# Side-chain requirements for a nanobody against a DUF4258 domain-containing protein

A binder to an exposed strand must satisfy its backbone hydrogen-bonding groups while also accommodating the mixture of nonpolar and charged side chains around it. This was the problem posed by a DUF4258 domain-containing protein from Candidatus Giovannonibacteria, where the site combined strands, the end of a helix and neighboring loops. All structures and binding changes described here were predicted by computation, and none was observed experimentally.

Target sequence: MDYELTRHAKERMTERRISEKLLESAILHPNKLLYDEKDKIMFKKLYAGDKRLLIVVAERAKNNLKIITIIDTSKPEEYL

Starting nanobody sequence: EVQLVESGGGLVQAGGSLRLSCVASGIGANIYSMAWYRQPPGNERDWVATIYGDQIKYADSVKGRFTVSRDNAKNTLYLQMNSLEPEDTATYYCWDIKKAIWGQGTLVTVSS

Here is the predicted structure of the unmutated complex.
């Protein structure tokens, strides 16, 4: 799958041990998506038996997604 | 340049069916990496289904009731919705996954 991954997003994924397979699943079939037409797309994906939430923060680039950062939390109820 | 236009929404009784269409047009338009989302009144967009190449995945809440298909000759993606429930009421959007482009949506209202 084609997307642009920023240096910051790569660093966050390494720090939080988020695989590219999980990142792709969040983009392809999230639970929810928050869309701000001006700037940001947030893909929200439950994982680890719905005990954790991955939020993928992206922007629309010219013809693909640019992944700006990720947020990984053990408190999905606070963000859903 | 690519444009997505949803249609087929309307008012339907619970237990009824509707078929939504998403027509892709413009240079580079195709329907191979697409998703359906729905936005209930006042909420975030909920994922409904994804078609990625020849693989199709559905949200648990719609599995067995909704079916995605496509007509390559018309560059059109369909969402067949059966056994509709009031909780399915939402504006439905198609989404080009690779280009990050939404259509303008089509409203589905399911009355009890």
């Amino acid at each position: 799958m084609d997307y642009e991954l920023t240096r910051h997003a790569k660093e966050r994924m390494t720090e939080r041990r988020i695989s590219e397979k999980l990142l792709e699943s969040a983009i392809l079939h999230p639970n929810k998506l928050l869309y701000d037409e001006k700037d940001k797309i947030m893909f929200k994906k439950l994982y680890a038996g719905d005990k954790r939430l991955l939020i993928v923060v992206a922007e629309r680039a010219k013809n693909n997604l640019k992944i700006i950062t990720i947020i990984d939390t053990s408190k999905p109820e606070e963000y859903l | 340049e690519v444009q997505l236009v949803e249609s087929g929404g309307g008012l339907v009784q619970a237990g009824g069916s509707l078929r939504l269409s998403c027509v892709a047009s413009g240079i580079g338009a195709n329907i191979y990496s697409m998703a359906w989302y729905r936005q209930p009144p006042g909420n975030e967009r909920d994922w409904v289904a994804t078609i990625y190449g020849d693989q199709i995945k559905y949200a648990d809440s719609v599995k067995g009731r909704f079916t995605v298909s496509r007509d390559n000759a018309k560059n059109t993606l369909y969402l067949q919705m059966n056994s509709l429930e009031p909780e399915d009421t939402a504006t439905y959007y198609c989404w080009d996954i690779k280009k990050a482009i939404w259509g303008q949506g089509t409203l589905v209202t399911v009355s009890s």

Residues are numbered sequentially along each chain, without an antibody numbering scheme. In the starting model, framework residues R45 and W47 formed backbone hydrogen bonds with target L33 and N31, while E44 and D46 made salt bridges with target K44 and K32. Framework Y37 and W102 shared target L33. Among the binding loops, CDR2 met target M1, L28 and H29, and CDR3 reached target L28, R60 and L65.

Every mutation was made in the nanobody, and each variant was compared with its parent, the best design up to that point.

## 1. I97L

On balance, the I97L mutant looked equivalent to the parent in predicted binding. Leucine at this CDR3 position rested against target L28 as isoleucine had, suggesting that either isomer suited this nonpolar contact. A new hydrogen bond from binder Y52 to the target M1 backbone brought no evident advantage, and the parent was kept.

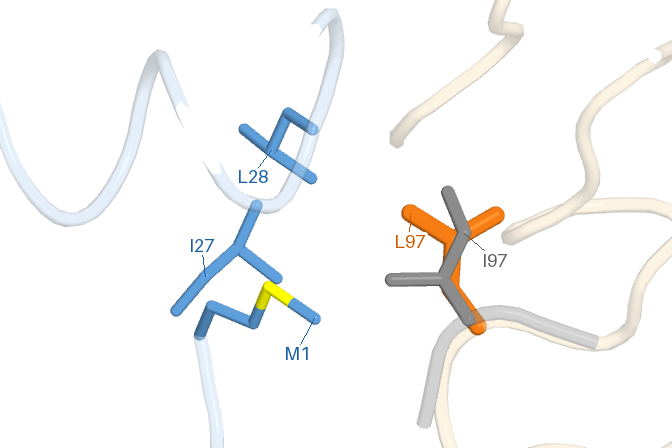
I97L beside target M1, I27 and L28, with the old side chain gray, the new one orange and target residues blue, as in all close-ups. Dashes in these pictures mark polar contacts in a single prediction; the text goes by what most predictions agree on, which may be fewer bonds.

## 2. S33P/A100H

For S33P/A100H, the prediction was that binding deteriorated. CDR1 position 33 had no stable target contact before or after. In CDR3, histidine kept alanine's contacts with target R60 and L65, added target N64, and formed hydrogen bonds involving its own backbone with R60 and the backbone of L65. Binder Y52 and I97 also gained interactions with target M1. These gains did not explain the decline; proline may have strained CDR1, but its effect was not isolated.

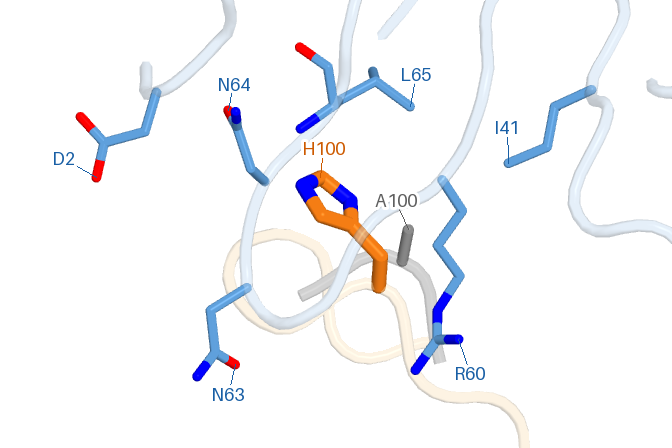
A100H with target D2, I41, R60, N63, N64 and L65.

## 3. I97P/A100P

I97P/A100P was expected to weaken binding severely. In the parent, these CDR3 residues touched target L28 and target R60 and L65, respectively, but the variant could not be placed reliably. Proline restricts the backbone and lacks an amide hydrogen, so the pair may have distorted the loop.

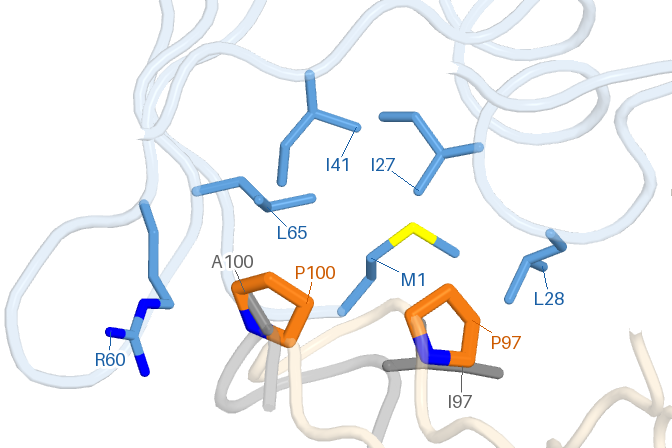
I97P and A100P with target M1, I27, L28, I41, R60 and L65.

## 4. T50V/Y52D

The T50V/Y52D mutant looked like a large step backward in the model, which found no dependable binding geometry. In the parent's CDR2, T50 hydrogen-bonded to the target L28 backbone and Y52 lay against target M1 and L28. Valine lacked the hydroxyl, and aspartate offered charge in place of an aromatic surface. Either change could have been responsible.

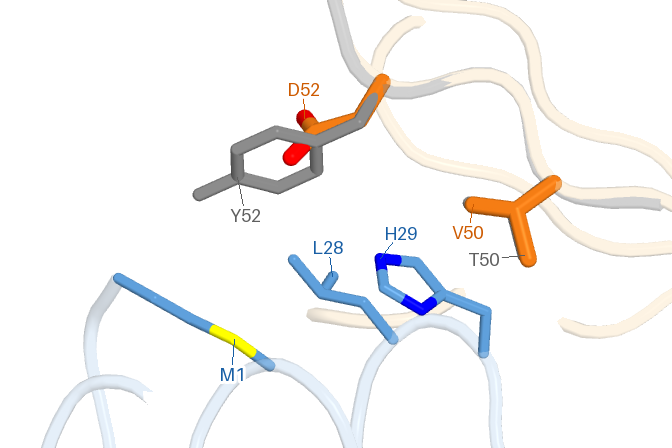
T50V and Y52D overlaid on the parent's pose, with target M1, L28 and H29.

## 5. Y52S

The computed result for Y52S was that binding declined. Serine held neither of tyrosine's contacts with target M1 and L28, and binder A100 also lost target L65. A hydroxyl alone was apparently no substitute for a ring covering these nonpolar side chains.

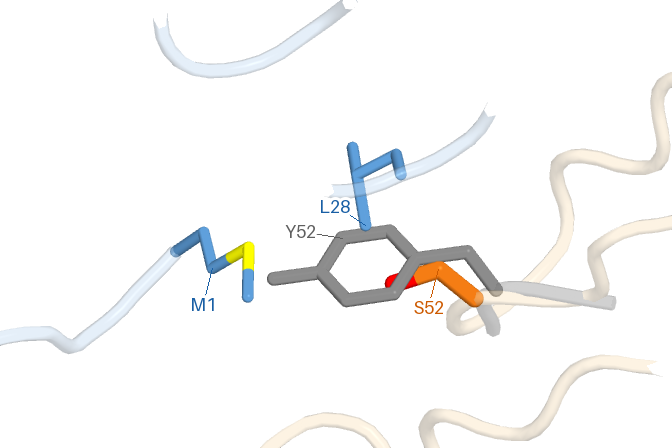
Y52S with target M1 and L28.

## 6. Y32D/Q55S

Y32D/Q55S was predicted to leave binding essentially unchanged. Neither CDR1 position 32 nor CDR2 position 55 engaged the target persistently, before or after mutation, which probably explained the tolerance. The starting design remained the parent.

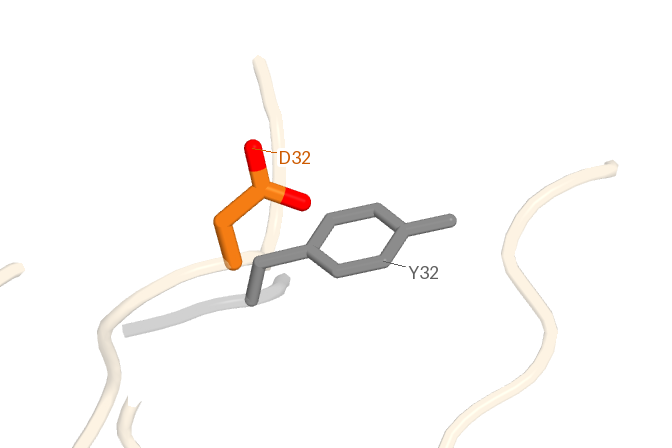
Y32D, with no target residue near enough to be drawn.

## 7. Y52T/A100G

In the predictions, the Y52T/A100G mutant appeared far poorer than the parent, and its position on the target was uncertain. Threonine removed the ring that had met target M1 and L28, while glycine removed the methyl group beside target R60 and L65. Trimming both loops may have left too little nonpolar contact.

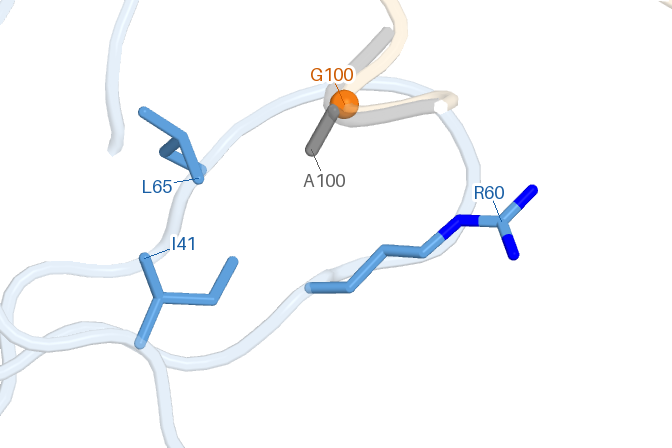
A100G overlaid on the parent's pose, with target I41, R60 and L65.

## 8. Y32D/I97V

For Y32D/I97V, the model indicated that binding improved. Position 32 still had no lasting contact, while the smaller valine touched target M1 instead of L28. Framework N43 and R45 gained contacts with target L34 and L33, perhaps reflecting a closer fit along the strand. The neutral result for Y32D/Q55S pointed toward valine as the cause, without isolating it. This variant became the parent.

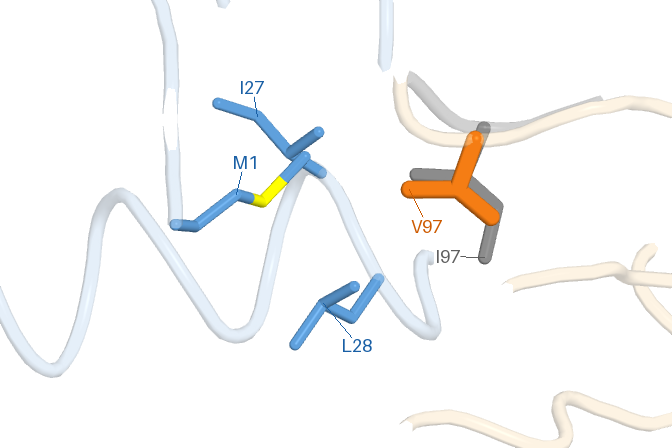
I97V with target M1, I27 and L28.

## 9. N30S/W95M

N30S/W95M was expected to strengthen binding. CDR1 position 30 made no sustained contact in either form. At the base of CDR3, tryptophan had pressed against target I41, whereas methionine only grazed target I41 and F43. Binder V97 shifted from target M1 to L28, and binder N43 lost target L34. The contacts offered no clear explanation, although flexible methionine may have eased crowding. Both mutations were carried forward.

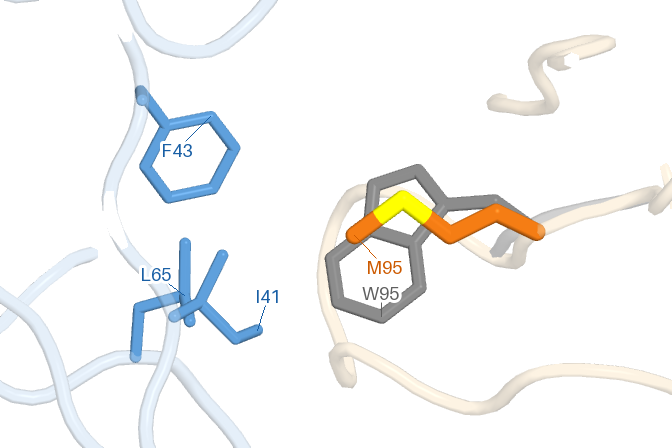
W95M with target I41, F43 and L65.

## 10. Y52N

The Y52N mutant emerged as a major setback in predicted binding. Asparagine retained target L28 but lost M1; binder V97 also lost target L28, although binder N43 regained target L34. A short polar amide presumably covered this nonpolar patch poorly.

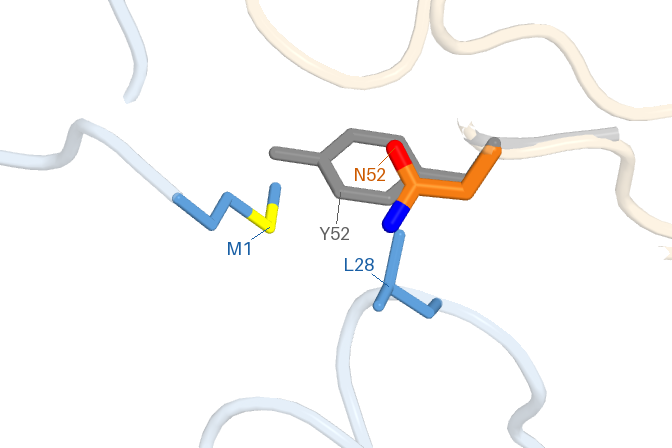
Y52N with target M1 and L28.

## 11. Y52R/M95I

The prediction for Y52R/M95I was that binding deteriorated sharply, with no trustworthy complex obtained. Arginine placed a charge where tyrosine had covered target M1 and L28, and isoleucine introduced branching where methionine had brushed target I41 and F43. The earlier position 52 results made tyrosine loss a plausible cause, leaving the effect of M95I unresolved.

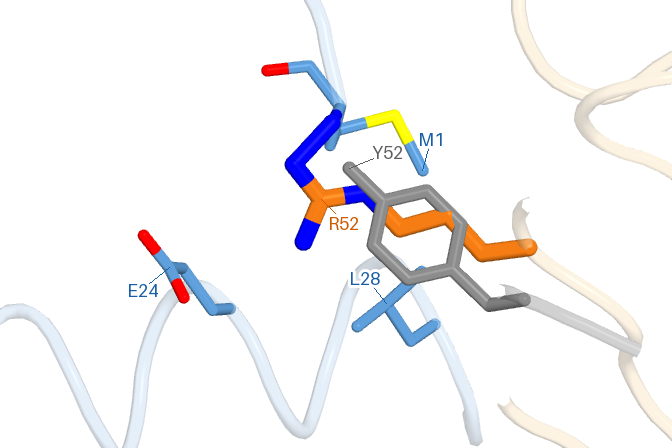
Y52R with target M1, E24 and L28.

## 12. T50R/K99Q

T50R/K99Q was predicted to weaken binding greatly, and the nanobody adopted no well-defined placement. T50 had both touched target L28 and hydrogen-bonded to its backbone, whereas K99 in CDR3 had only skimmed target R60 and N63. A long arginine may not have fitted the threonine's position, though the mutations were not separated.

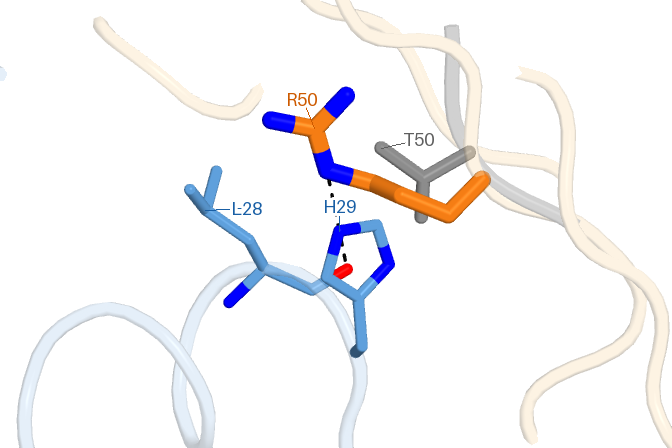
T50R with target L28 and H29.

## 13. K57A/K99H

The K57A/K99H mutant looked much worse computationally and yielded no credible bound arrangement. In this parent, K57 of CDR2 lay against target H29 and hydrogen-bonded to it, which an alanine side chain could not do. Histidine replaced a lysine only marginally in contact with target R60 and N63, but may also have contributed.

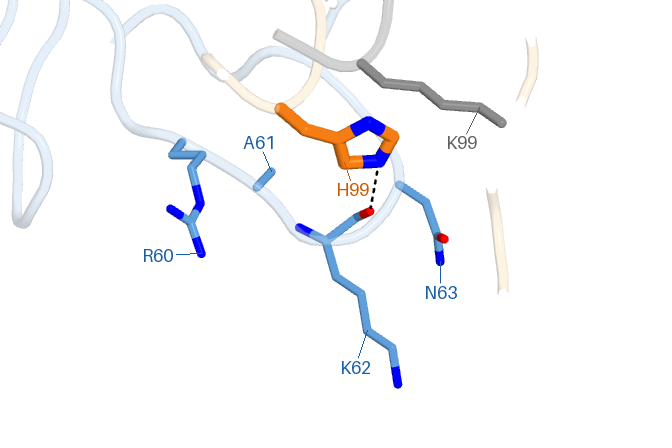
K99H with target R60, A61, K62 and N63.

## 14. Y52I/A100S

For Y52I/A100S, modelled binding fell steeply, and the complex could not be determined with confidence. Isoleucine preserved nonpolar character at the position facing target M1 and L28 but lacked tyrosine's reach and flat face. Serine added a hydroxyl where alanine had met target R60 and L65. Neither could be blamed individually.

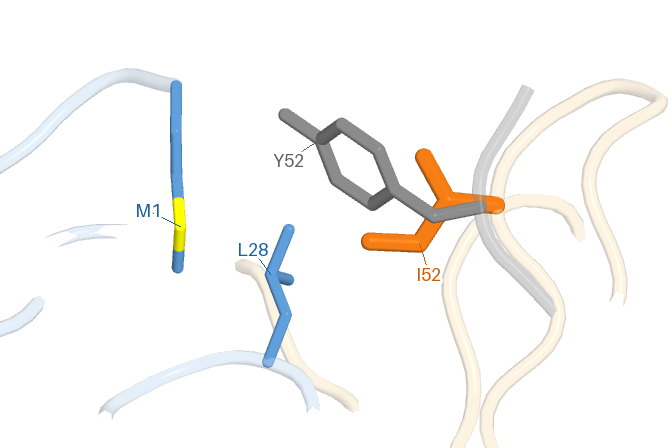
Y52I overlaid on the parent's pose, with target M1 and L28.

## 15. K57H

K57H was expected to weaken binding. Histidine stayed against target H29 but lost the hydrogen bond, suggesting that lysine's length and terminal amine mattered. Binder R45 and V97 also lost nonpolar contacts with target L33 and L28, and a new backbone hydrogen bond between binder K98 and target L65 apparently did not compensate.

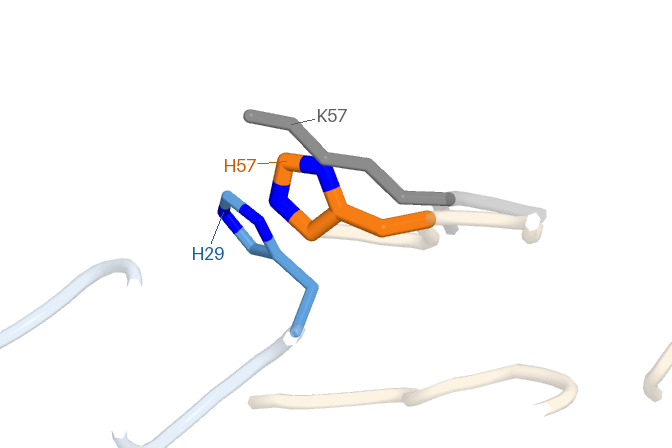
K57H with target H29.

## 16. Y52K

The Y52K mutant appeared markedly inferior in predicted binding. Like asparagine, lysine kept target L28 and lost M1, with no other contact changes noted. Length alone evidently did not replace the ring, and the charge may have been poorly suited to these nonpolar neighbors.

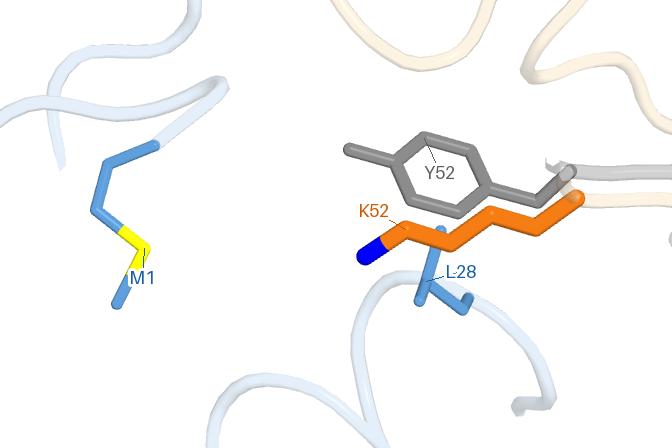
Y52K with target M1 and L28.

## 17. A100V

The computed outcome for A100V was that binding worsened. Valine kept target R60 but exchanged L65 for I41, while binder R45 and V97 lost nonpolar contacts with target L33 and L28. Branching close to the backbone may have displaced CDR3.

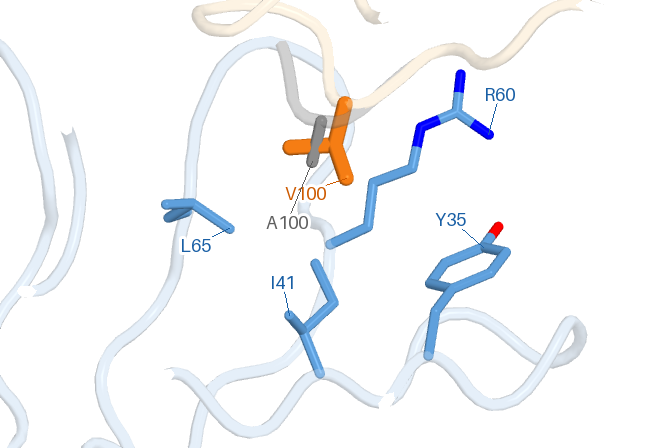
A100V with target Y35, I41, R60 and L65.

## 18. A100H

A100H was predicted to strengthen binding. Histidine gave up alanine's contact with target R60, kept L65, reached I41 and F43, and hydrogen-bonded to target Y35. Binder W102 exchanged its nonpolar contact with Y35 for a hydrogen bond, and binder R45 lost its nonpolar contact with target L33. The imidazole seemed to suit a hydrophobic patch with a polar edge. In variant 2 it had engaged different partners, perhaps because of S33P or the bulky W95 then present. This variant became the parent.

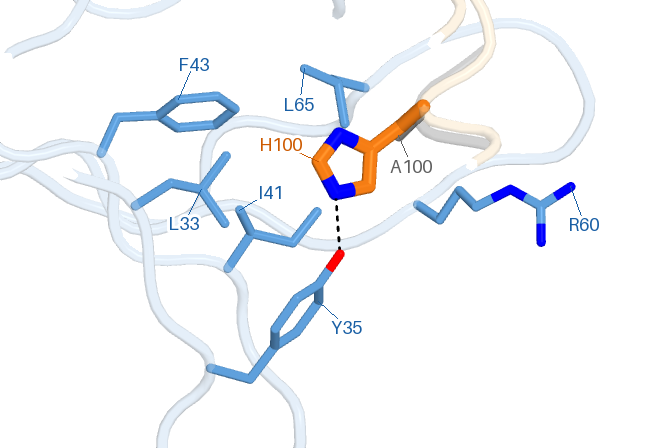
A100H with target L33, Y35, I41, F43, R60 and L65.

## 19. Y52W/V97P

In the model, the Y52W/V97P mutant looked like a substantial step backward. Tryptophan touched target L28 and H29 instead of M1 and L28, proline retained valine's contact with L28, and binder K98 picked up target M1. However, the framework lost the salt bridge from E44 to target K44 and the backbone hydrogen bonds from R45 and W47 to target L33 and N31. The larger ring, the constrained loop or both may have pulled the nanobody off the strand.

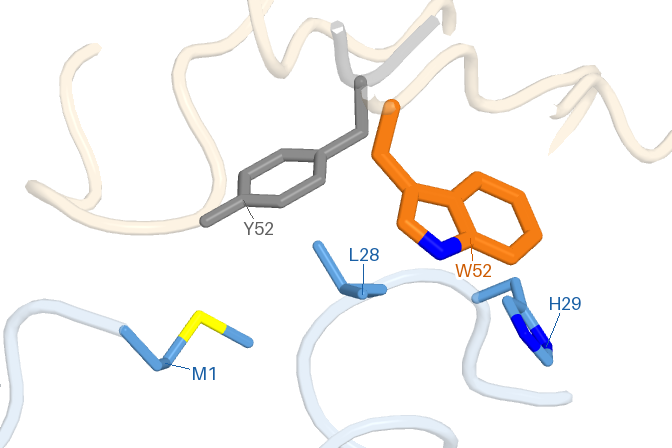
Y52W with target M1, L28 and H29.

## The resulting design and the requirements of the site

The best design was variant 18, which carried N30S/Y32D/W95M/I97V/A100H. It was predicted to bind far better than the starting nanobody, with a confidently modelled interface.

Final sequence: EVQLVESGGGLVQAGGSLRLSCVASGIGASIDSMAWYRQPPGNERDWVATIYGDQIKYADSVKGRFTVSRDNAKNTLYLQMNSLEPEDTATYYCMDVKKHIWGQGTLVTVSS

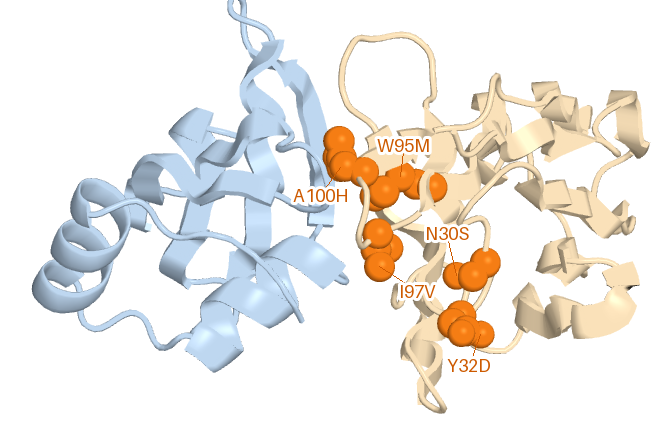
The final complex, with the target pale blue, the binder pale orange and side chains differing from the start shown as orange spheres.

The predictions favored a framework paired with the target strand through the backbones of R45 and W47, flanked by acidic E44 and D46 and aromatic Y37 and W102. These residues were never mutated, so their importance was inferred from contacts. In CDR2, the preference was clearest for tyrosine at 52, spanning target M1 and L28, since every variant that replaced it fared worse. Lysine at 57 was preferred for hydrogen bonding to target H29. Threonine at 50 appeared suited to the target L28 backbone, although it was never changed alone.

In CDR3, the predictions favored an aliphatic residue at 97 beside target L28, and histidine at 100 against target Y35, I41, F43 and L65, in a background with methionine at 95. Binder positions 30, 32 and 55 lay outside the stable interface and seemed permissive. The changes to avoid, according to the models, were loss of Y52 or K57, valine at 100 and, less certainly because they always accompanied other mutations, replacement of T50 and prolines in the binding loops.